User: I have a nanobody and its target, GTP cyclohydrolase I from Calditrichota.

Target: MADDLIVIRDIPFYSLCEHHLLPFFGKVHLAYIPRQNKVSGFSAITRLVDIFSRRLQIQERLTRQIANALMQFLDPRGVLVIVDAQQLCVSMRGTKKDSVRTVTRATRGEISPDCLPLLGFKTS

Nanobody: QVQLQESGGGLVQAGGSLRLSCVASGRITSSNAMVWFRQAPGKERKFVAAIPRTGTMYAESVKGRFTISRDNAKNTVHLQMNSLKPEDTAVYYCHSVNLRTDEQYWGKGTQVTVSS

Predicted structure:
Amino acid sequence: MADDLIVIRDIPFYSLCEHHLLPFFGKVHLAYIPRQNKVSGFSAITRLVDIFSRRLQIQERLTRQIANALMQFLDPRGVLVIVDAQQLCVSMRGTKKDSVRTVTRATRGEISPDCLPLLGFKTS
Amino acid sequence: QVQLQESGGGLVQAGGSLRLSCVASGRITSSNAMVWFRQAPGKERKFVAAIPRTGTMYAESVKGRFTISRDNAKNTVHLQMNSLKPEDTAVYYCHSVNLRTDEQYWGKGTQVTVSS
Repeated sequence: MADDLIVIRDIPFYSLCEHHLLPFFGKVHLAYIPRQNKVSGFSAITRLVDIFSRRLQIQERLTRQIANALMQFLDPRGVLVIVDAQQLCVSMRGTKKDSVRTVTRATRGEISPDCLPLLGFKTS
Repeated sequence: QVQLQESGGGLVQAGGSLRLSCVASGRITSSNAMVWFRQAPGKERKFVAAIPRTGTMYAESVKGRFTISRDNAKNTVHLQMNSLKPEDTAVYYCHSVNLRTDEQYWGKGTQVTVSS
């Protein structure tokens, strides 16, 4: 059987950066390759994202914690997690500078970055 | 378009309490993070408390003294402030982020002044 890839995009999150106590928020995108067709419902994965988001965080750590938890929860062959976020700018009245985004990525197991276009990102 | 209006600020003696309210003009759902910030004179706006999607988050300086709550049926979020200190003096701003659309909204603020 060819590898099956499950992609879940646009999972909303809101968290608080521990360094400056500034919120950062956006979307979590993830992909995994199930083992023996073990898949999860959407709500369980969004709940997992929420659990790690509602604590003091650093975006890179949030990304890694979600990836590690998915490896334990789903026992997949591989996982890719992307967190695409903006940090709240306290001077956001009437400006679009809040369009600056920070993207972090974590990969575990057997999964290729070639799946990045399915998540809406370029590989190069 | 959502408009946010804060109320409940005022002058209070140290050790006292105030309850802030923020009413939204448009529909607020569980997809909206609701947040309180504050800004002291000459300082940057700082995080106070939030209800992101579920649960609550607090700045360490207010934990145990302030309580955030929301009533989605009334499109309202509250900040109960107890054991107030002079360093809590600030303009308090209500903030909302629609986590589905990334739309952000700010209220105009309400003044809280805590005298010694």

How does it sit?

Advisor: The structures and binding effects here may be credible, but they are computed, not measured. Numbering runs sequentially along each chain, without an antibody scheme.

The nanobody's Ala33, Val35, Pro52 and Leu99 surround target Tyr14, while its CDR3 covers Phe25 and its framework meets Leu16, Pro23 and Leu88. Salt bridges link binder Arg53 to target Asp50, and binder Asp102 to target Lys27 and Arg101.

User: What happens with asparagine in place of Arg53 and proline in place of Gly55, in CDR2?

Advisor: Computed binding goes down. Arg53 gives up target Pro12 and the Asp50 salt bridge, and proline may constrain the loop beside target Arg54. No reliable pose emerges to separate these explanations.

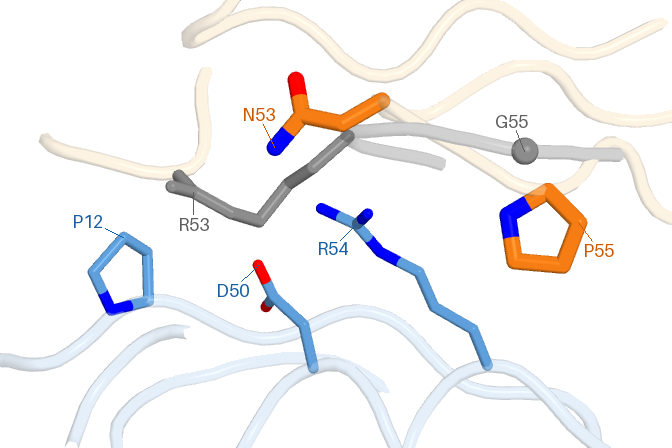
Asn53 and Pro55 near target Pro12, Asp50 and Arg54, with old side chains gray, new ones orange and target residues blue. Each close-up shows one of several predicted models, with close polar atoms joined by dashes; some don't hold up in repeat predictions, and the text doesn't count them.

User: And histidine in place of Gly55, with glutamate in place of Asp102?

Advisor: This candidate is a better predicted binder and becomes the running best. His55 rests against target Arg54, which glycine only grazed. Glu102 keeps both salt bridges, adding contact with target Phe25 and a hydrogen bond to Gln86, plausibly through its longer reach. Either mutation could be responsible.

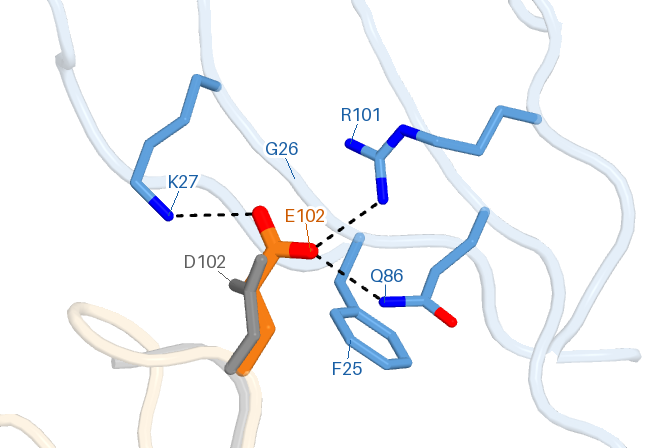
Glutamate replacing Asp102, with target Phe25, Lys27, Gln86 and Arg101.

User: Tyrosine in place of His95 and isoleucine in place of Val97, in CDR3?

Advisor: The pair is predicted to diminish binding sharply. Residue 95 still meets target Leu88, and Ile97 adds Tyr14 to its Phe25 contact, while binder Phe37 loses target Val90. Crowding is possible, but the contacts hardly explain so large a drop.

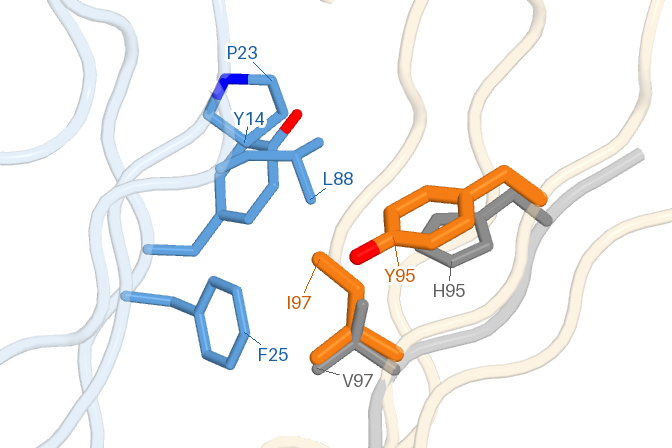
Tyr95 and Ile97 beside target Tyr14, Phe25 and Leu88.

User: What about lysine in place of Pro52 and methionine in place of Gln104?

Advisor: This is a much poorer predicted binder. The original residues lie against target Tyr14 and Phe25, respectively. A long, charged lysine may fit badly where compact proline sat, though without a trustworthy pose that is conjecture.

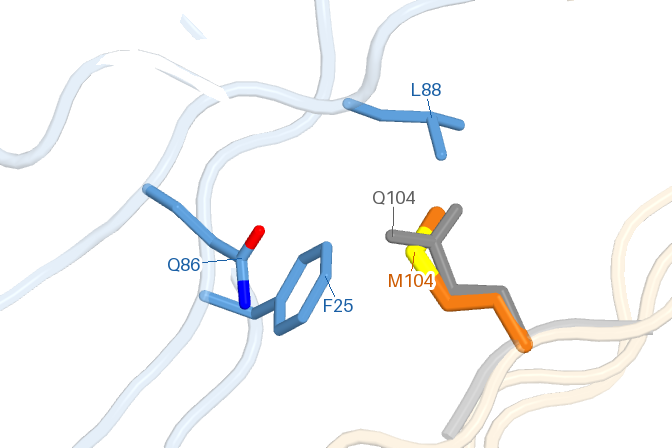
Methionine replacing Gln104, near target Phe25, Gln86 and Leu88.

User: Suppose we put tyrosine in place of Ala33 and phenylalanine in place of Leu99.

Advisor: Computed binding is about level, so the running best stands. In CDR1, Tyr33 keeps target Tyr14 and hydrogen-bonds to the Phe13 backbone. Phe99 loses Tyr14 but retains its backbone bond to target Lys27. Gain and loss may cancel.

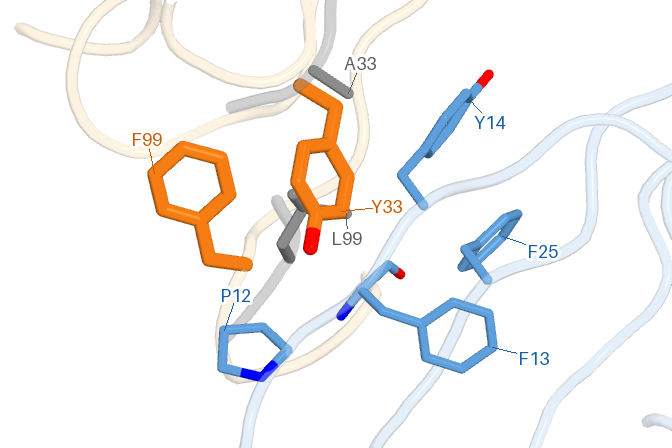
Tyr33 and Phe99 with target Phe13, Tyr14 and Phe25.

User: Aspartate in place of Arg100, plus leucine in place of Glu102?

Advisor: These mutations are expected to hurt. Residue 100 keeps its backbone bond to target Lys27, but Leu102 trades two salt bridges, the Gln86 hydrogen bond and Phe25 for contact with Gly26. Leaving the target's positive charges unpartnered is the likely cost.

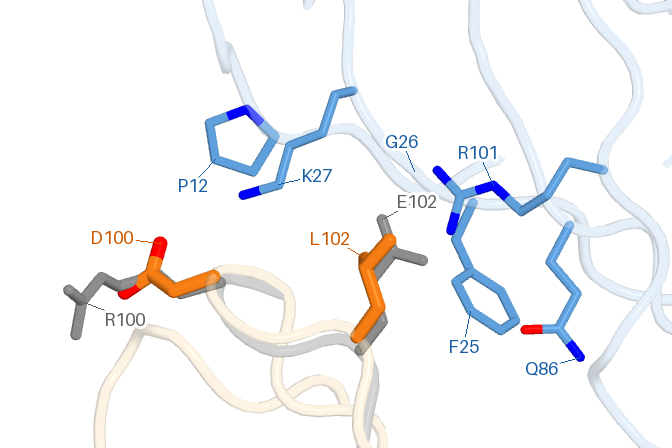
Asp100 and Leu102 near target Gly26, Lys27 and Arg101.

User: How about valine in place of Arg53 and methionine in place of Arg100?

Advisor: The candidate is superior by the score, and both mutations join the running best. Val53 has no lasting target contact, so the Asp50 salt bridge appears dispensable. Met100 preserves the backbone bond to target Lys27 and adds nonpolar contact with Pro12, which may contribute.

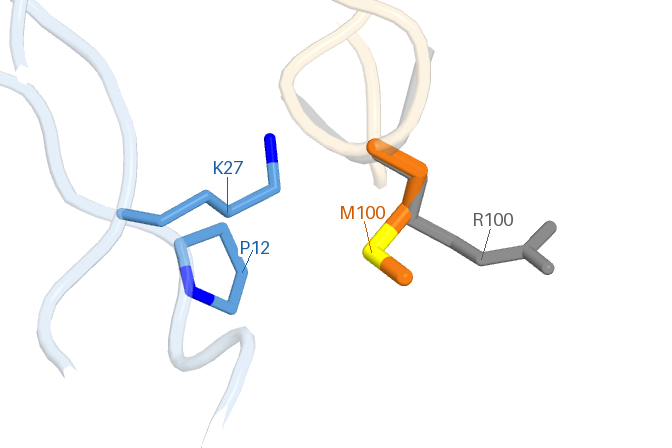
Methionine replacing Arg100, beside target Pro12 and Lys27.

User: Isoleucine in place of Val35, with leucine in place of Glu102?

Advisor: Computed binding goes down steeply, and no dependable pose is found. Leucine again removes the charge facing target Lys27 and Arg101, while isoleucine may crowd target Tyr14, which Val35 already touches.

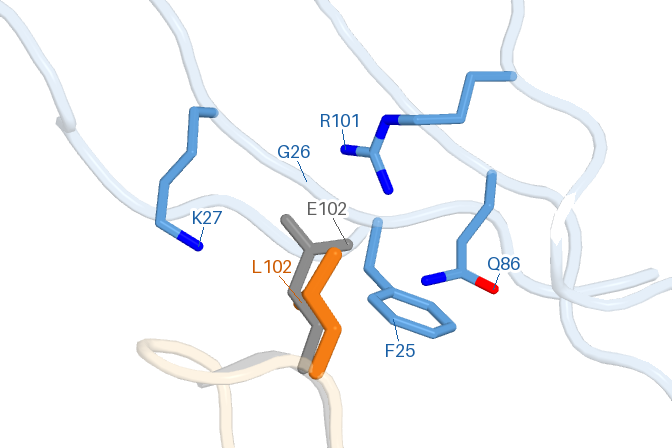
Leucine replacing Glu102, near target Phe25, Lys27 and Arg101.

User: Tyrosine in place of Ala33, now with leucine in place of Gln104?

Advisor: It is far inferior by the score, with an uncertain pose. Ala33 contacts target Tyr14, and Gln104 touches Phe25 and hydrogen-bonds to Gln86, which leucine's side chain cannot do. Tyr33 was tolerated in another pairing, so suspicion leans toward Leu104.

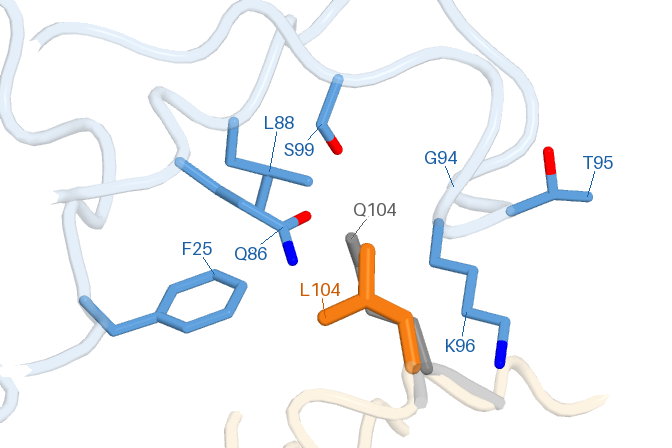
Leucine replacing Gln104, near target Phe25, Gln86 and Leu88.

User: What do glycine in place of Val35 and proline in place of Thr54 do?

Advisor: They are predicted to boost binding, giving a new running best. Gly35 gives up target Tyr14, but binder Ala50 and Met57 now reach that ring, and Met57 also meets target Arg54. Pro54 just brushes Asp50, much as threonine brushed Arg54. Removing bulk may let Tyr14 settle closer, or proline may steady CDR2.

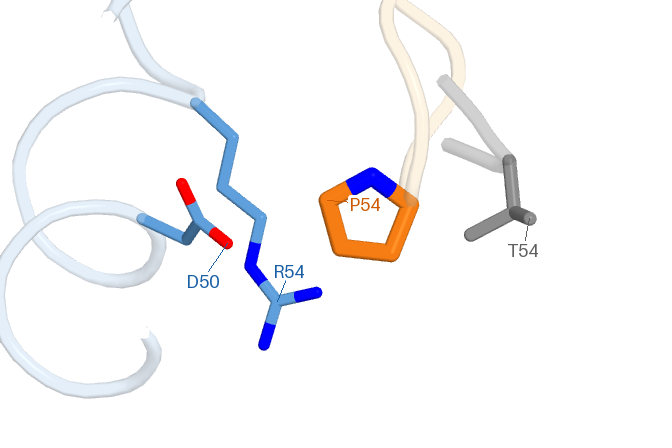
Proline replacing Thr54, near target Asp50 and Arg54.

User: Isoleucine in place of Val97 and asparagine in place of Gln104?

Advisor: That makes a poorer predicted binder. Ile97 touches target Tyr14 and Phe25 just as valine does, but the shorter Asn104 only skims Phe25 and Gln86. Binder Glu102 also loses Phe25, so thinner coverage of that ring may matter.

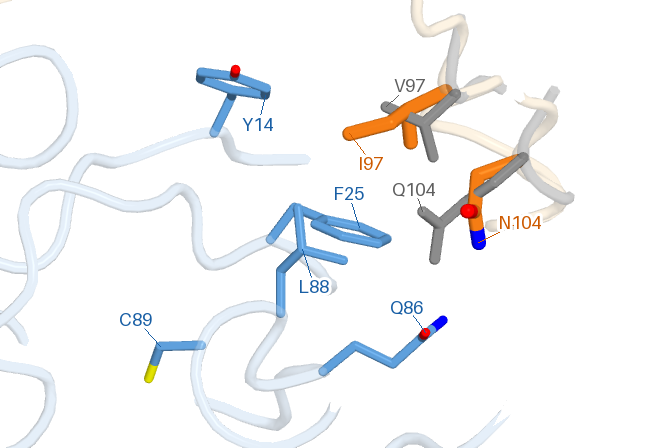
Ile97 and Asn104 with target Tyr14, Phe25 and Gln86.

User: Leucine in place of Pro52, and tryptophan in place of Glu102?

Advisor: Expect them to hurt badly, as predicted. No convincing pose forms. Tryptophan cannot replace the salt bridges to target Lys27 and Arg101, and leucine may disturb proline's fit against target Tyr14.

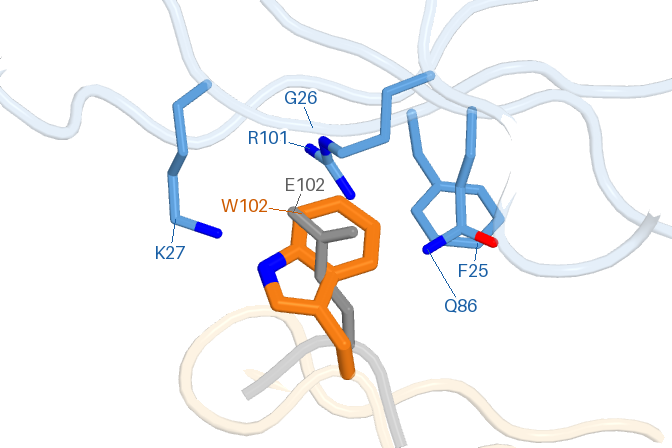
Tryptophan replacing Glu102, near target Phe25, Lys27 and Arg101.

User: Methionine in place of Pro52, with valine in place of Leu99?

Advisor: Computed binding goes down a long way. Met52 leaves target Tyr14 for Arg54, where it makes a backbone hydrogen bond. Val99 keeps Tyr14 and Lys27 but exchanges Phe25 for Pro12, and binder Met57 loses target Leu16. The new contacts seem poor compensation for the aromatic ones.

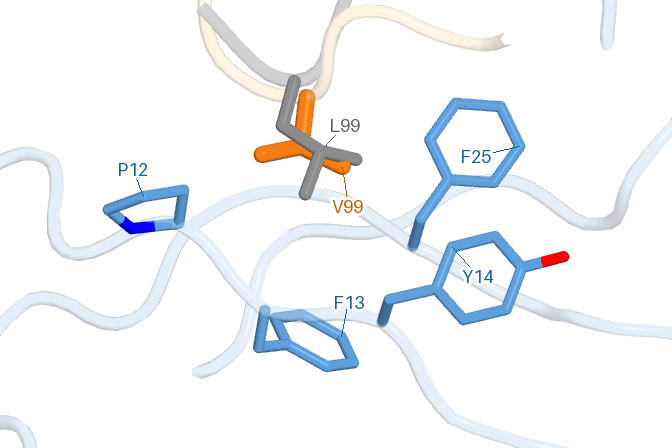
Valine replacing Leu99, among target Pro12, Tyr14 and Phe25.

User: Valine in place of His95 and phenylalanine in place of Met100?

Advisor: By the score, this candidate is greatly inferior. Valine may be too short to reach target Leu88 as histidine does, and phenylalanine too rigid to follow methionine against target Pro12. The pose is too doubtful to tell.

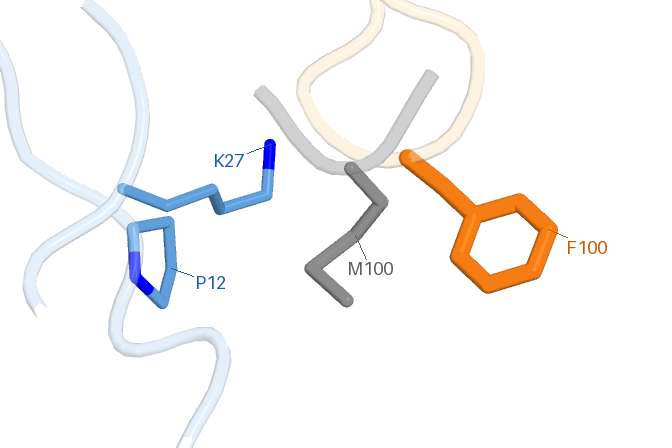
Phenylalanine replacing Met100, near target Pro12 and Lys27.

User: Glycine in place of Leu99 and arginine in place of Glu102?

Advisor: Together they are predicted to diminish binding severely, leaving no credible pose. Glycine removes the side chain spanning target Tyr14 and Phe25, and arginine would probably be repelled by target Lys27 and Arg101.

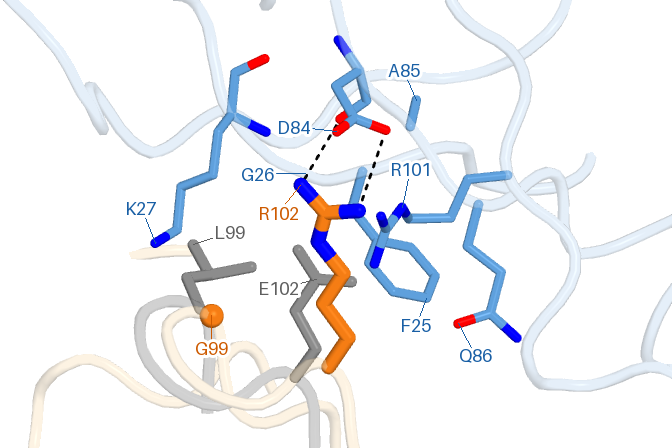
Gly99 and Arg102 near target Phe25, Lys27 and Arg101.

User: Phenylalanine in place of Pro52, with aspartate in place of His55?

Advisor: Computed binding goes down. Asp55 gains a salt bridge to target Arg54, and Phe52 keeps Tyr14 while adding contact and a backbone bond with Arg54. However, binder Met57 loses target Tyr14 and Ser15, and binder Phe37 loses Val90, suggesting a shifted fit that outweighs the gains.

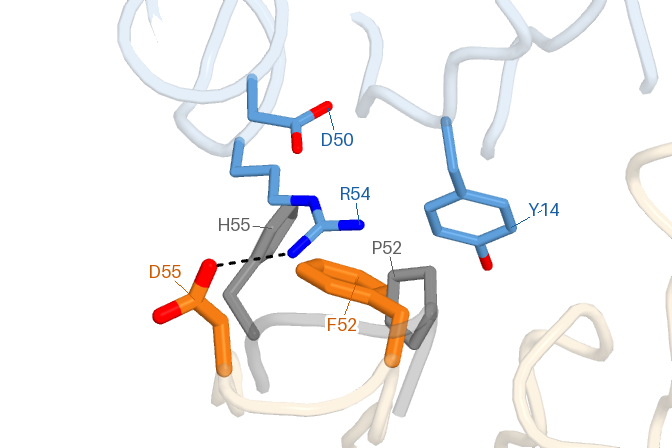
Phe52 and Asp55 with target Tyr14, Asp50 and Arg54.

User: Which design comes out best overall?

Advisor: The one carrying Gly35, Val53, Pro54, His55, Met100 and Glu102. It is a far better predicted binder than the start, with a confidently modelled interface.

Sequence: QVQLQESGGGLVQAGGSLRLSCVASGRITSSNAMGWFRQAPGKERKFVAAIPVPHTMYAESVKGRFTISRDNAKNTVHLQMNSLKPEDTAVYYCHSVNLMTEEQYWGKGTQVTVSS

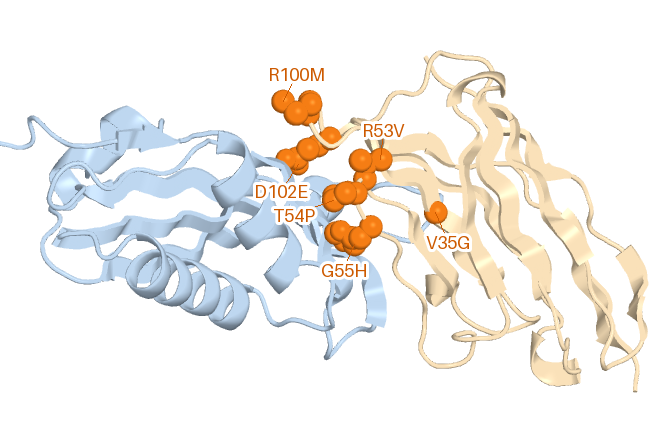
The final complex, with the target pale blue, the binder pale orange and side chains that differ from the start as orange spheres.

User: So what does this target want?

Advisor: The predictions favor close, largely nonpolar coverage of target Tyr14 and Phe25: compact Ala50 and Pro52, flexible Met57, and Val97 and Leu99 touching both rings, with room left at binder position 35. They favor glutamate at 102, facing target Lys27 and Arg101, with Gln104 beside Phe25, Met100 against Pro12 and His55 against Arg54. Binder His95 and framework residues Phe37, Arg45, Phe47 and Trp106 cover the target's hydrophobic Leu16, Pro23, Leu88, Val90 and Met92.

They disfavor uncharged or positive side chains at 102, larger ones at 52, and replacing His95 or Gln104, while a salt bridge from CDR2 looks unnecessary. Because every candidate pairs mutations, these single-position preferences remain inferences.